# Antibody variants against a VRR-NUC domain-containing protein

The target is a VRR-NUC domain-containing protein: MNEKSLENKIKKHLKDNKHYYIKTHGSVFGKAGVPDLVACIDGKFIGIELKNPNGKGKISKLQIYNLDAILQSGGCTLLTDNYGDYIDFYNEITKKN

The starting antibody Fv, with each chain numbered sequentially: VH: QVQLQQSGAEVKKPGESLKISCEASGYNFADYFIGWVRQMPGKGLEWMGIINDGIGFIRYSPPFQGQVTITADRSITTAYLEWSSLKASDTAMYYCARGLDEGMPSSLAPWGQGTLVTVSS VL: DIQMTQSPDSLAVSLGERATINCESSQTVQLPYAKVNFLAWYQQKPGQPPKLLISWADERASGVPDRFSGSGSGTSFTLTISSLQAEDVAVYYCQQARVLPQTFGQGTRLEIK

Backbone model:
Amino acid sequence: MNEKSLENKIKKHLKDNKHYYIKTHGSVFGKAGVPDLVACIDGKFIGIELKNPNGKGKISKLQIYNLDAILQSGGCTLLTDNYGDYIDFYNEITKKN
Amino acid sequence: QVQLQQSGAEVKKPGESLKISCEASGYNFADYFIGWVRQMPGKGLEWMGIINDGIGFIRYSPPFQGQVTITADRSITTAYLEWSSLKASDTAMYYCARGLDEGMPSSLAPWGQGTLVTVSS
Amino acid sequence: DIQMTQSPDSLAVSLGERATINCESSQTVQLPYAKVNFLAWYQQKPGQPPKLLISWADERASGVPDRFSGSGSGTSFTLTISSLQAEDVAVYYCQQARVLPQTFGQGTRLEIK
Repeated sequence: MNEKSLENKIKKHLKDNKHYYIKTHGSVFGKAGVPDLVACIDGKFIGIELKNPNGKGKISKLQIYNLDAILQSGGCTLLTDNYGDYIDFYNEITKKN
Repeated sequence: QVQLQQSGAEVKKPGESLKISCEASGYNFADYFIGWVRQMPGKGLEWMGIINDGIGFIRYSPPFQGQVTITADRSITTAYLEWSSLKASDTAMYYCARGLDEGMPSSLAPWGQGTLVTVSS
Repeated sequence: DIQMTQSPDSLAVSLGERATINCESSQTVQLPYAKVNFLAWYQQKPGQPPKLLISWADERASGVPDRFSGSGSGTSFTLTISSLQAEDVAVYYCQQARVLPQTFGQGTRLEIK
């Protein structure tokens, strides 16, 4: 599955579950290196960075920094090249106690 | 060639004000952070604070919050460190350094040559 | 704030021998799922400003000789000089770059035995 196909599956899952999301194209209001997708799930800020599923893509230092900044602010983040990781992540962040 | 040129050594008395400078060249000033580091005589490195004038970001380490002011002027690609009232305990070497990576607080390279500030009565 | 503790405070090593300096952080400086560590090493020779040796825990800065290497992850890191040279007499500092303030270790003084 290529990155676009992975993106489309994730977007469909978010849409089917009625979660708000934005495709960022890697930048928002001049801020570079933002996650490919940002979403609000159960009131949390979610950042999702997509890699090429063949494992050849490298994530930039700025993208890594931005993912960590989201975590440090209390958000949730995912860096993935496959849909299964996304589903595991989704189930974990939506898990009830 | 990225360079940071600091202003010259200062000899001051307690209570006097001081503003030292760090002139940057060889890169787009607004794209990188500049940090200030203190080194008291015979002591280690102390992170004082950081500025990115391009995004209006300033942060201080708690011991320096309210003790110094960090500013920048993009028109002359210069960062500043300022005291309104120096103390003898401000005697130290002060370095400016650029964040290594564009757009983020990061490890520091390059460094300025340092500005020695001596405060004595 | 993340505290950075180096060990030893000083060491003496013979020319051509291996020198090892350790750095411990009070909290993780790793983003684990990316296996990336926000950790730097600096060298400061007498009368000079600090110089970046290693960034991202194991990436040598431009112009830094191959004998310098960084390793470790999470909270525990090591700077290794594989074959000590006379010009390596300096104080070495680690620094975390994950959270502000980006705290330094207390420094390790390296001398020739």

All structures and binding effects here are model predictions, not experimental findings.

## Light-chain F38->K

Q: Light-chain F38 rests against target Y65 and D68. Does predicted binding rise after F38->K?

A: No, it falls sharply, and the starting design stays. The mutant cannot be placed reliably on the target. Although lysine could in principle pair with target D68, it probably cannot replace the ring's broad packing surface.

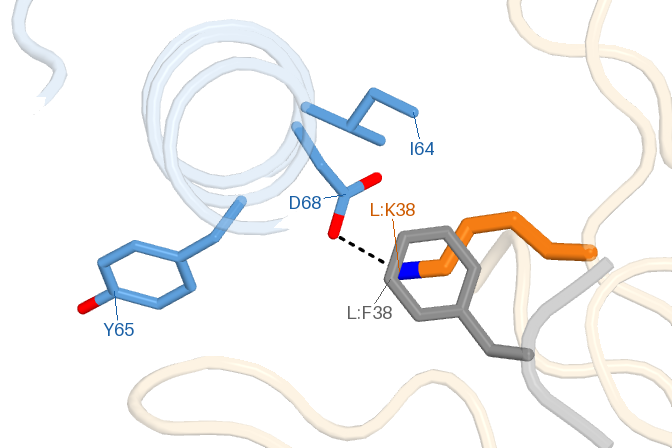
Light-chain F38->K, with the old side chain in gray, the new one in orange and target I64, Y65 and D68 in blue. These views use one predicted model apiece and draw its polar contacts as dashes; some don't hold up in repeat predictions, and the text doesn't count them.

## Light-chain L31->F

Q: Light-chain L31 touches target D68. Does L31->F weaken or strengthen binding?

A: It is predicted to strengthen binding, and this mutant becomes the best design so far. Phenylalanine keeps target D68 and also reaches I64, L67 and L71. Nearby, light-chain Y33 trades its contacts with target T77 and L79 for one with L71. The larger ring likely helps by covering a hydrophobic stretch of the target helix.

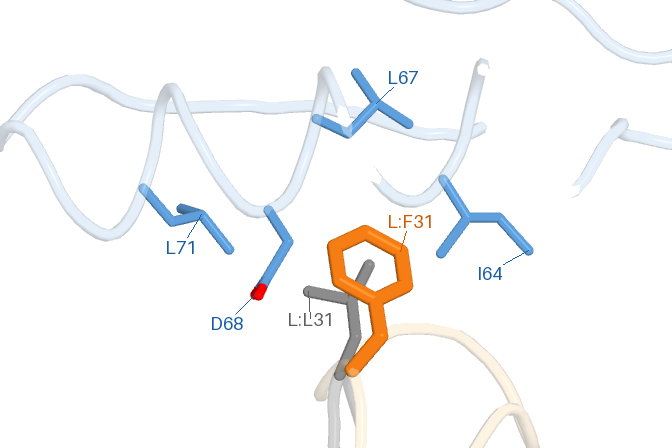
Light-chain L31->F beside target I64, L67, D68 and L71.

## Light-chain F31->I

Q: Light-chain F31 covers target I64, L67, D68 and L71. How should F31->I affect complex formation?

A: Complex formation is predicted to be disfavoured, so F31 stays. Isoleucine reaches only target I64 and D68. Light-chain Y33 regains target T77 and L79, but light-chain P32 loses target L71 and light-chain F38 loses target D68. A smaller, branched side chain seems unable to span this patch, despite being hydrophobic.

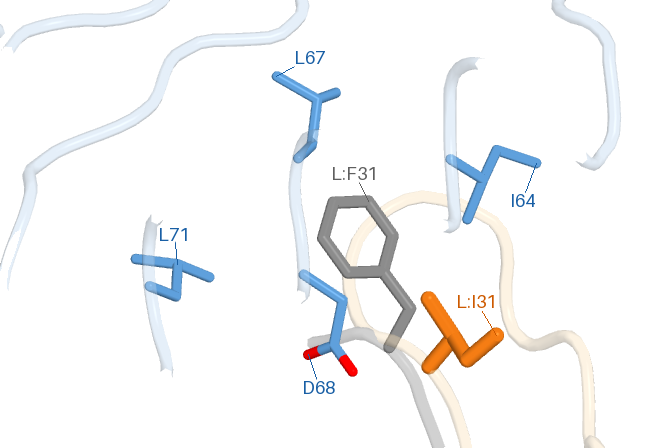
Light-chain F31->I beside target I64, L67, D68 and L71.

## Heavy-chain M104->G

Q: Heavy-chain M104, in CDR-H3, lies against target K61, L62 and Y65. Relative to the best design so far, would M104->G be expected to raise or lower binding?

A: Lower it greatly, most likely, and M104 is retained. No dependable bound arrangement emerges. Glycine removes the side chain and may loosen the loop, either of which could undermine packing against the helix.

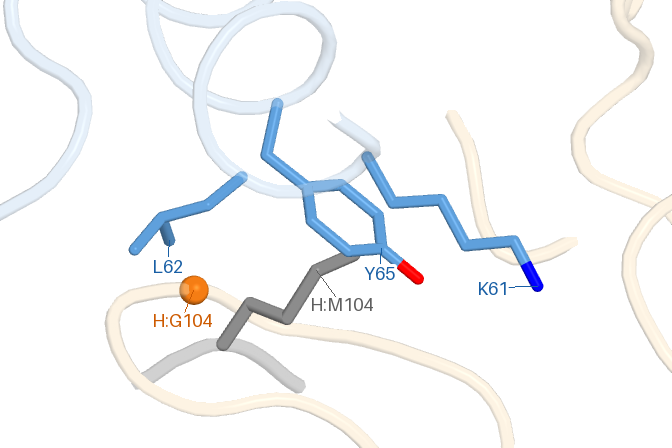
Heavy-chain M104->G beside target K61, L62 and Y65.

## Heavy-chain P105->R

Q: Heavy-chain P105 sits against target Y65. Does predicted binding rise after P105->R?

A: No, it drops steeply, so proline stays. The mutant's position on the target is uncertain. Arginine may be too long, or its charge too costly to bury, in the space proline occupies.

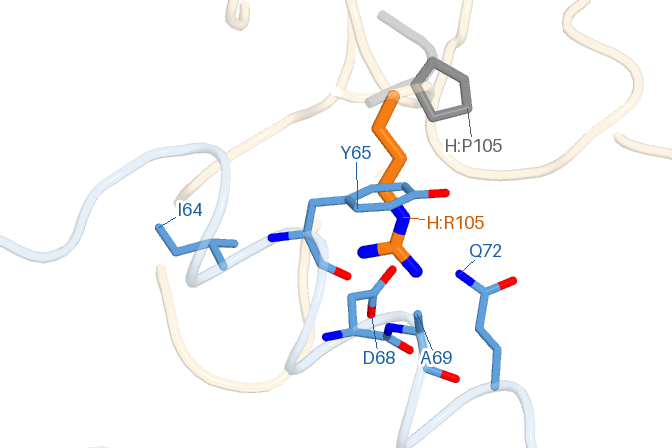
Heavy-chain P105->R, laid onto the earlier design's pose, with target I64, Y65, D68, A69 and Q72.

## Light-chain Y33->L

Q: Light-chain Y33, in CDR-L1, contacts target L71. Does Y33->L weaken or strengthen binding?

A: Neither; predicted binding is about steady, and tyrosine is kept. Leucine settles against T77, L78 and L79 on the target strand, apparently exchanging one patch of packing for another of similar value.

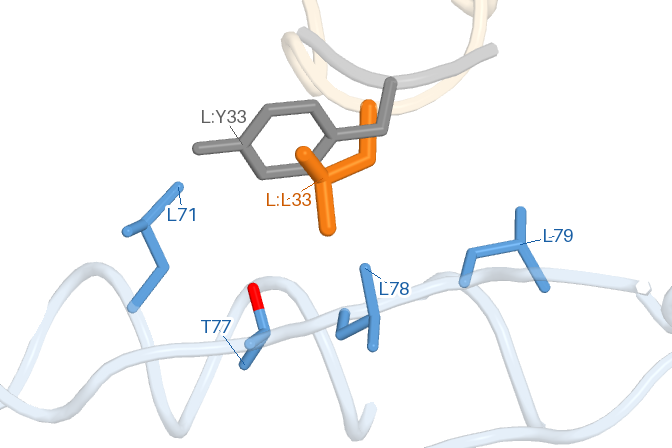
Light-chain Y33->L beside target L71, T77, L78 and L79.

## Heavy-chain P105->S

Q: The ring of heavy-chain P105 meets target Y65. What does P105->S do to complex formation?

A: It is predicted to leave complex formation essentially unaffected, and is not carried forward. Serine hydrogen-bonds to target Y65 through both backbone and side chain. Light-chain V36 gains contact with target K61, while light-chain Y33 loses target L71. The polar bonds may offset the lost packing, and the contrast with arginine suggests that this position needs a compact residue.

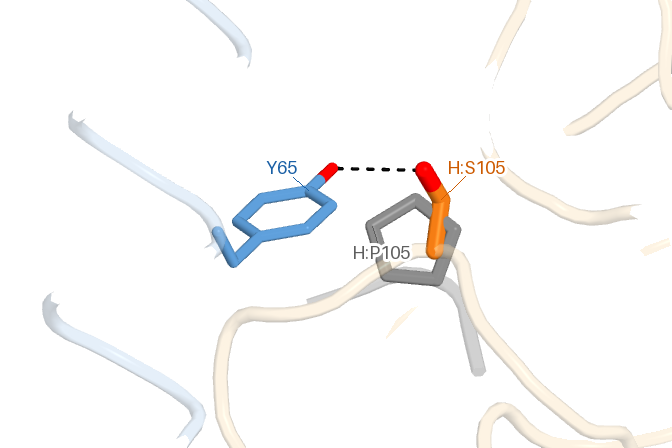
Heavy-chain P105->S beside target Y65.

## Light-chain Y33->E

Q: Light-chain Y33 leans on target L71. Would Y33->E be expected to raise or lower binding relative to the best design so far?

A: Raise it, most likely, and the substitution is carried forward. Glutamate lies against target L78 and L79 and hydrogen-bonds to T77 and the backbone of L79. Leucine reaches the same strand without a gain, so these hydrogen bonds are the probable advantage.

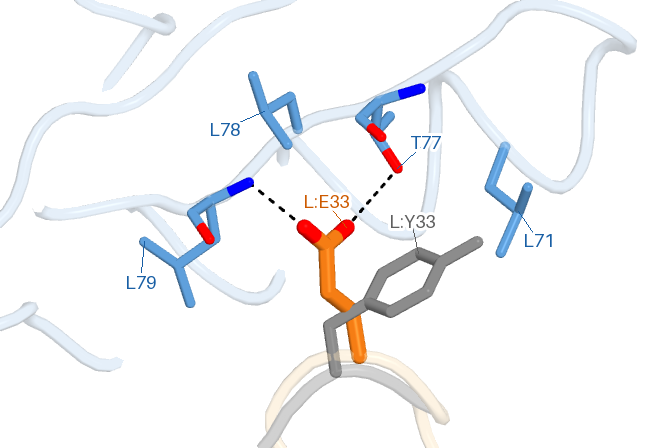
Light-chain Y33->E beside target L71, T77, L78 and L79.

## Light-chain R98->N

Q: Light-chain R98, in CDR-L3, touches target D68 and Q72, forming a salt bridge with the former and a backbone hydrogen bond to the latter. Does predicted binding rise after R98->N?

A: No, it falls a long way, and R98 stays. The model finds no convincing complex. Asparagine is shorter and neutral, so losing the charge pair and its surrounding packing is a plausible cause.

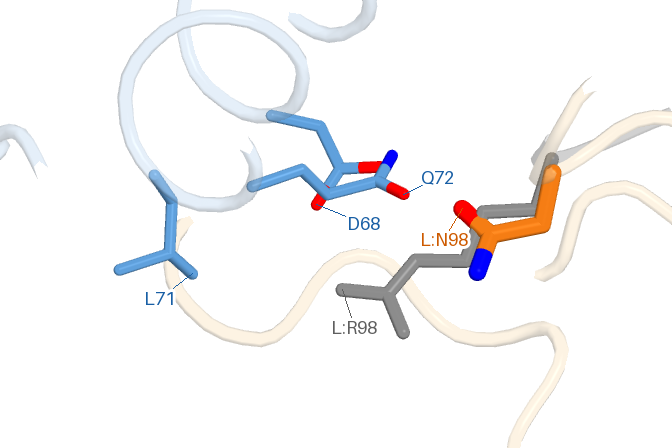
Light-chain R98->N, laid onto the earlier design's pose, with target D68, L71 and Q72.

## Heavy-chain M104->G with light-chain E33

Q: Heavy-chain M104 still contacts target K61, L62 and Y65. With light-chain E33 now present, does M104->G weaken or strengthen binding?

A: It is predicted to weaken binding, so methionine remains. Glycine only grazes target Y65, although light-chain E33 adds packing against target T77 and light-chain W56 against target I64. The penalty is milder than before, perhaps because the glutamate helps anchor the antibody, but methionine's bulk still appears to matter.

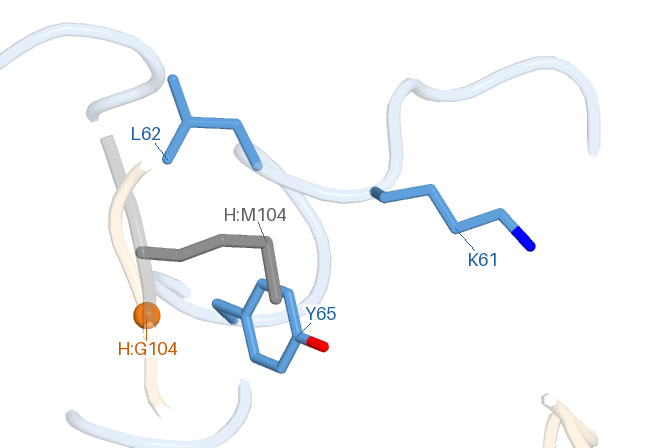
Heavy-chain M104->G beside target K61, L62 and Y65.

## Light-chain A97->F

Q: Light-chain A97, in CDR-L3, has no lasting contact with the target. How should A97->F affect complex formation?

A: Complex formation is predicted to be favoured, making this mutant the best design so far. Phenylalanine makes no consistent target contact either, so the contacts do not explain the gain. It might support the neighbouring loops, but that is conjecture.

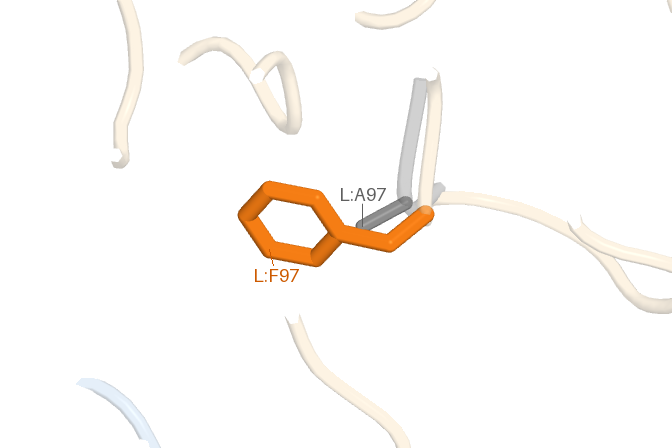
Light-chain A97->F, with no target residue close enough to be drawn.

## Light-chain P32->K

Q: Light-chain P32 touches target L71. Relative to the best design so far, would P32->K be expected to raise or lower binding?

A: Neither; it would likely leave binding about unchanged, and proline stays. Lysine finds no stable partner on the target. Light-chain A34 picks up target I64 as light-chain F31 loses it. The proline's contact seems to contribute little.

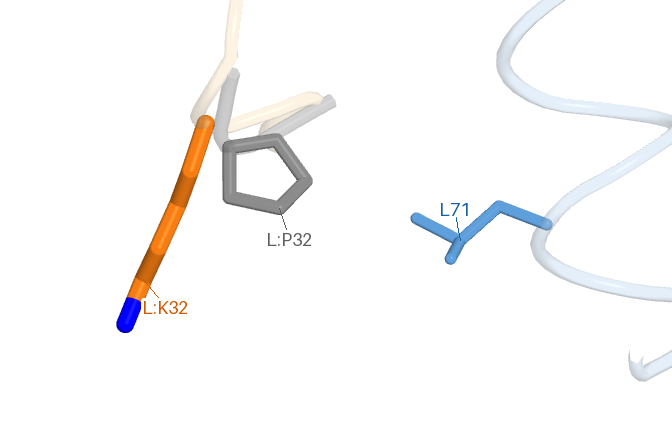
Light-chain P32->K beside target L71.

## Light-chain F31->I with light-chain E33 and F97

Q: Light-chain F31 still spans target I64, L67, D68 and L71. Does predicted binding rise after F31->I in this background?

A: No, it falls, and F31 is kept. Isoleucine holds target L67 and D68 but misses I64 and L71, while light-chain E33 adds packing against target T77. Again, the smaller side chain appears to cover too little of the helix.

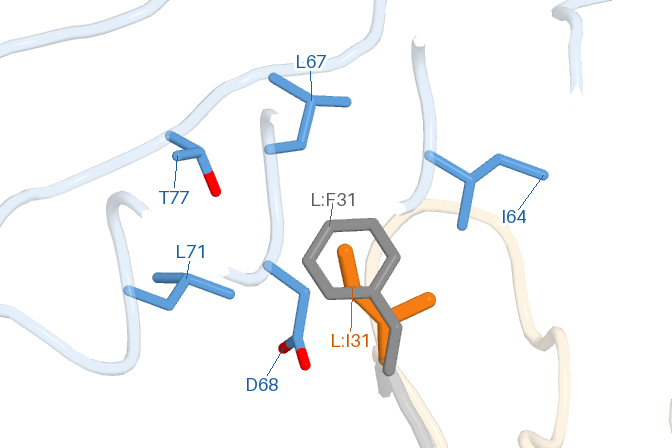
Light-chain F31->I beside target I64, L67, D68, L71 and T77.

## Light-chain F31->K

Q: Light-chain F31 contacts the target's acidic D68 along with I64, L67 and L71. Does F31->K weaken or strengthen binding?

A: It weakens predicted binding severely, so phenylalanine stays. No trustworthy binding geometry is found. Placing a charge among those hydrophobic residues probably costs more than pairing with target D68 could repay.

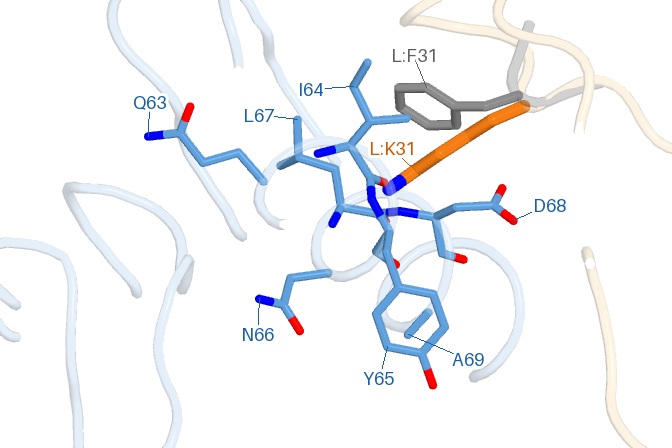
Light-chain F31->K, laid onto the earlier design's pose, with target residues Q63 through A69.

## Light-chain P32->L

Q: Light-chain P32 rests on target L71. What does P32->L do to complex formation?

A: Complex formation is predicted to be largely unaffected, and the substitution is not adopted. Leucine makes no persistent target contact, and light-chain F31 loses target I64. With both lysine and leucine tolerated, this position seems peripheral.

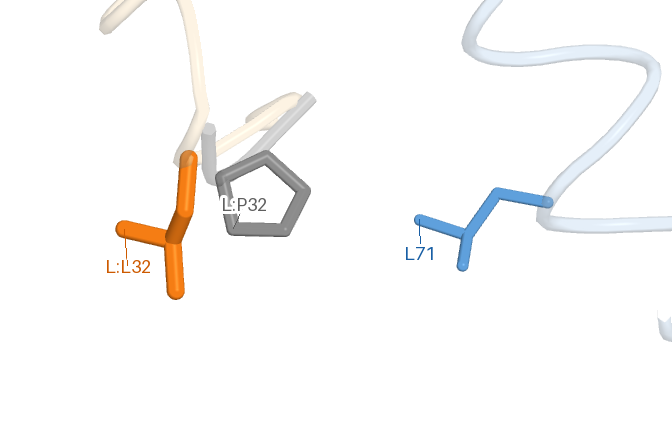
Light-chain P32->L beside target L71.

## The final design and what this target wants

The best design overall carries light-chain L31->F, Y33->E and A97->F, and is predicted to bind far better than the start, with a confidently modelled interface.

Its sequence is: VH: QVQLQQSGAEVKKPGESLKISCEASGYNFADYFIGWVRQMPGKGLEWMGIINDGIGFIRYSPPFQGQVTITADRSITTAYLEWSSLKASDTAMYYCARGLDEGMPSSLAPWGQGTLVTVSS VL: DIQMTQSPDSLAVSLGERATINCESSQTVQFPEAKVNFLAWYQQKPGQPPKLLISWADERASGVPDRFSGSGSGTSFTLTISSLQAEDVAVYYCQQFRVLPQTFGQGTRLEIK

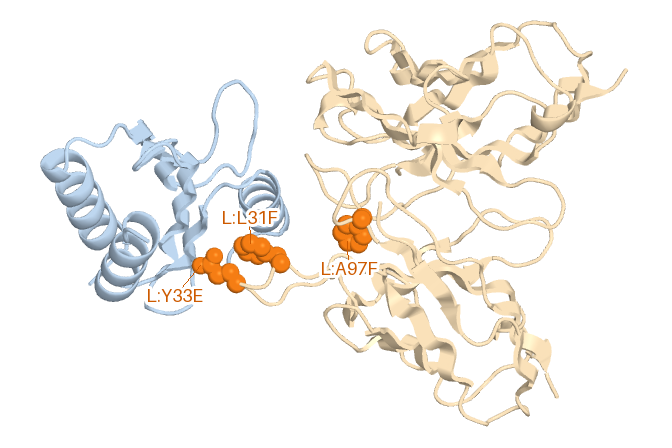
The whole final complex, with the target in pale blue, the antibody in pale orange and the side chains that differ from the start as orange spheres.

The predictions favour broad packing along the target's helical surface from K61 to Q72. This comes from aromatic rings at light-chain 31 and 38 and methionine at heavy-chain 104, beside a compact proline or serine at heavy-chain 105.

They also favour well-placed polar partners: arginine at light-chain 98 for target D68, and glutamate at light-chain 33 for the target strand at T77 and L79. Light-chain V36 meets target I64, and light-chain W56 and E59 provide packing and a salt bridge to target K61, though no mutant tests them. Phenylalanine is preferred at light-chain 97 for unclear reasons, while light-chain 32 is tolerant.

The predictions argue against lysine in place of the rings at light-chain 31 and 38, arginine at heavy-chain 105, smaller side chains at light-chain 31 or heavy-chain 104, and giving up the salt bridge to target D68.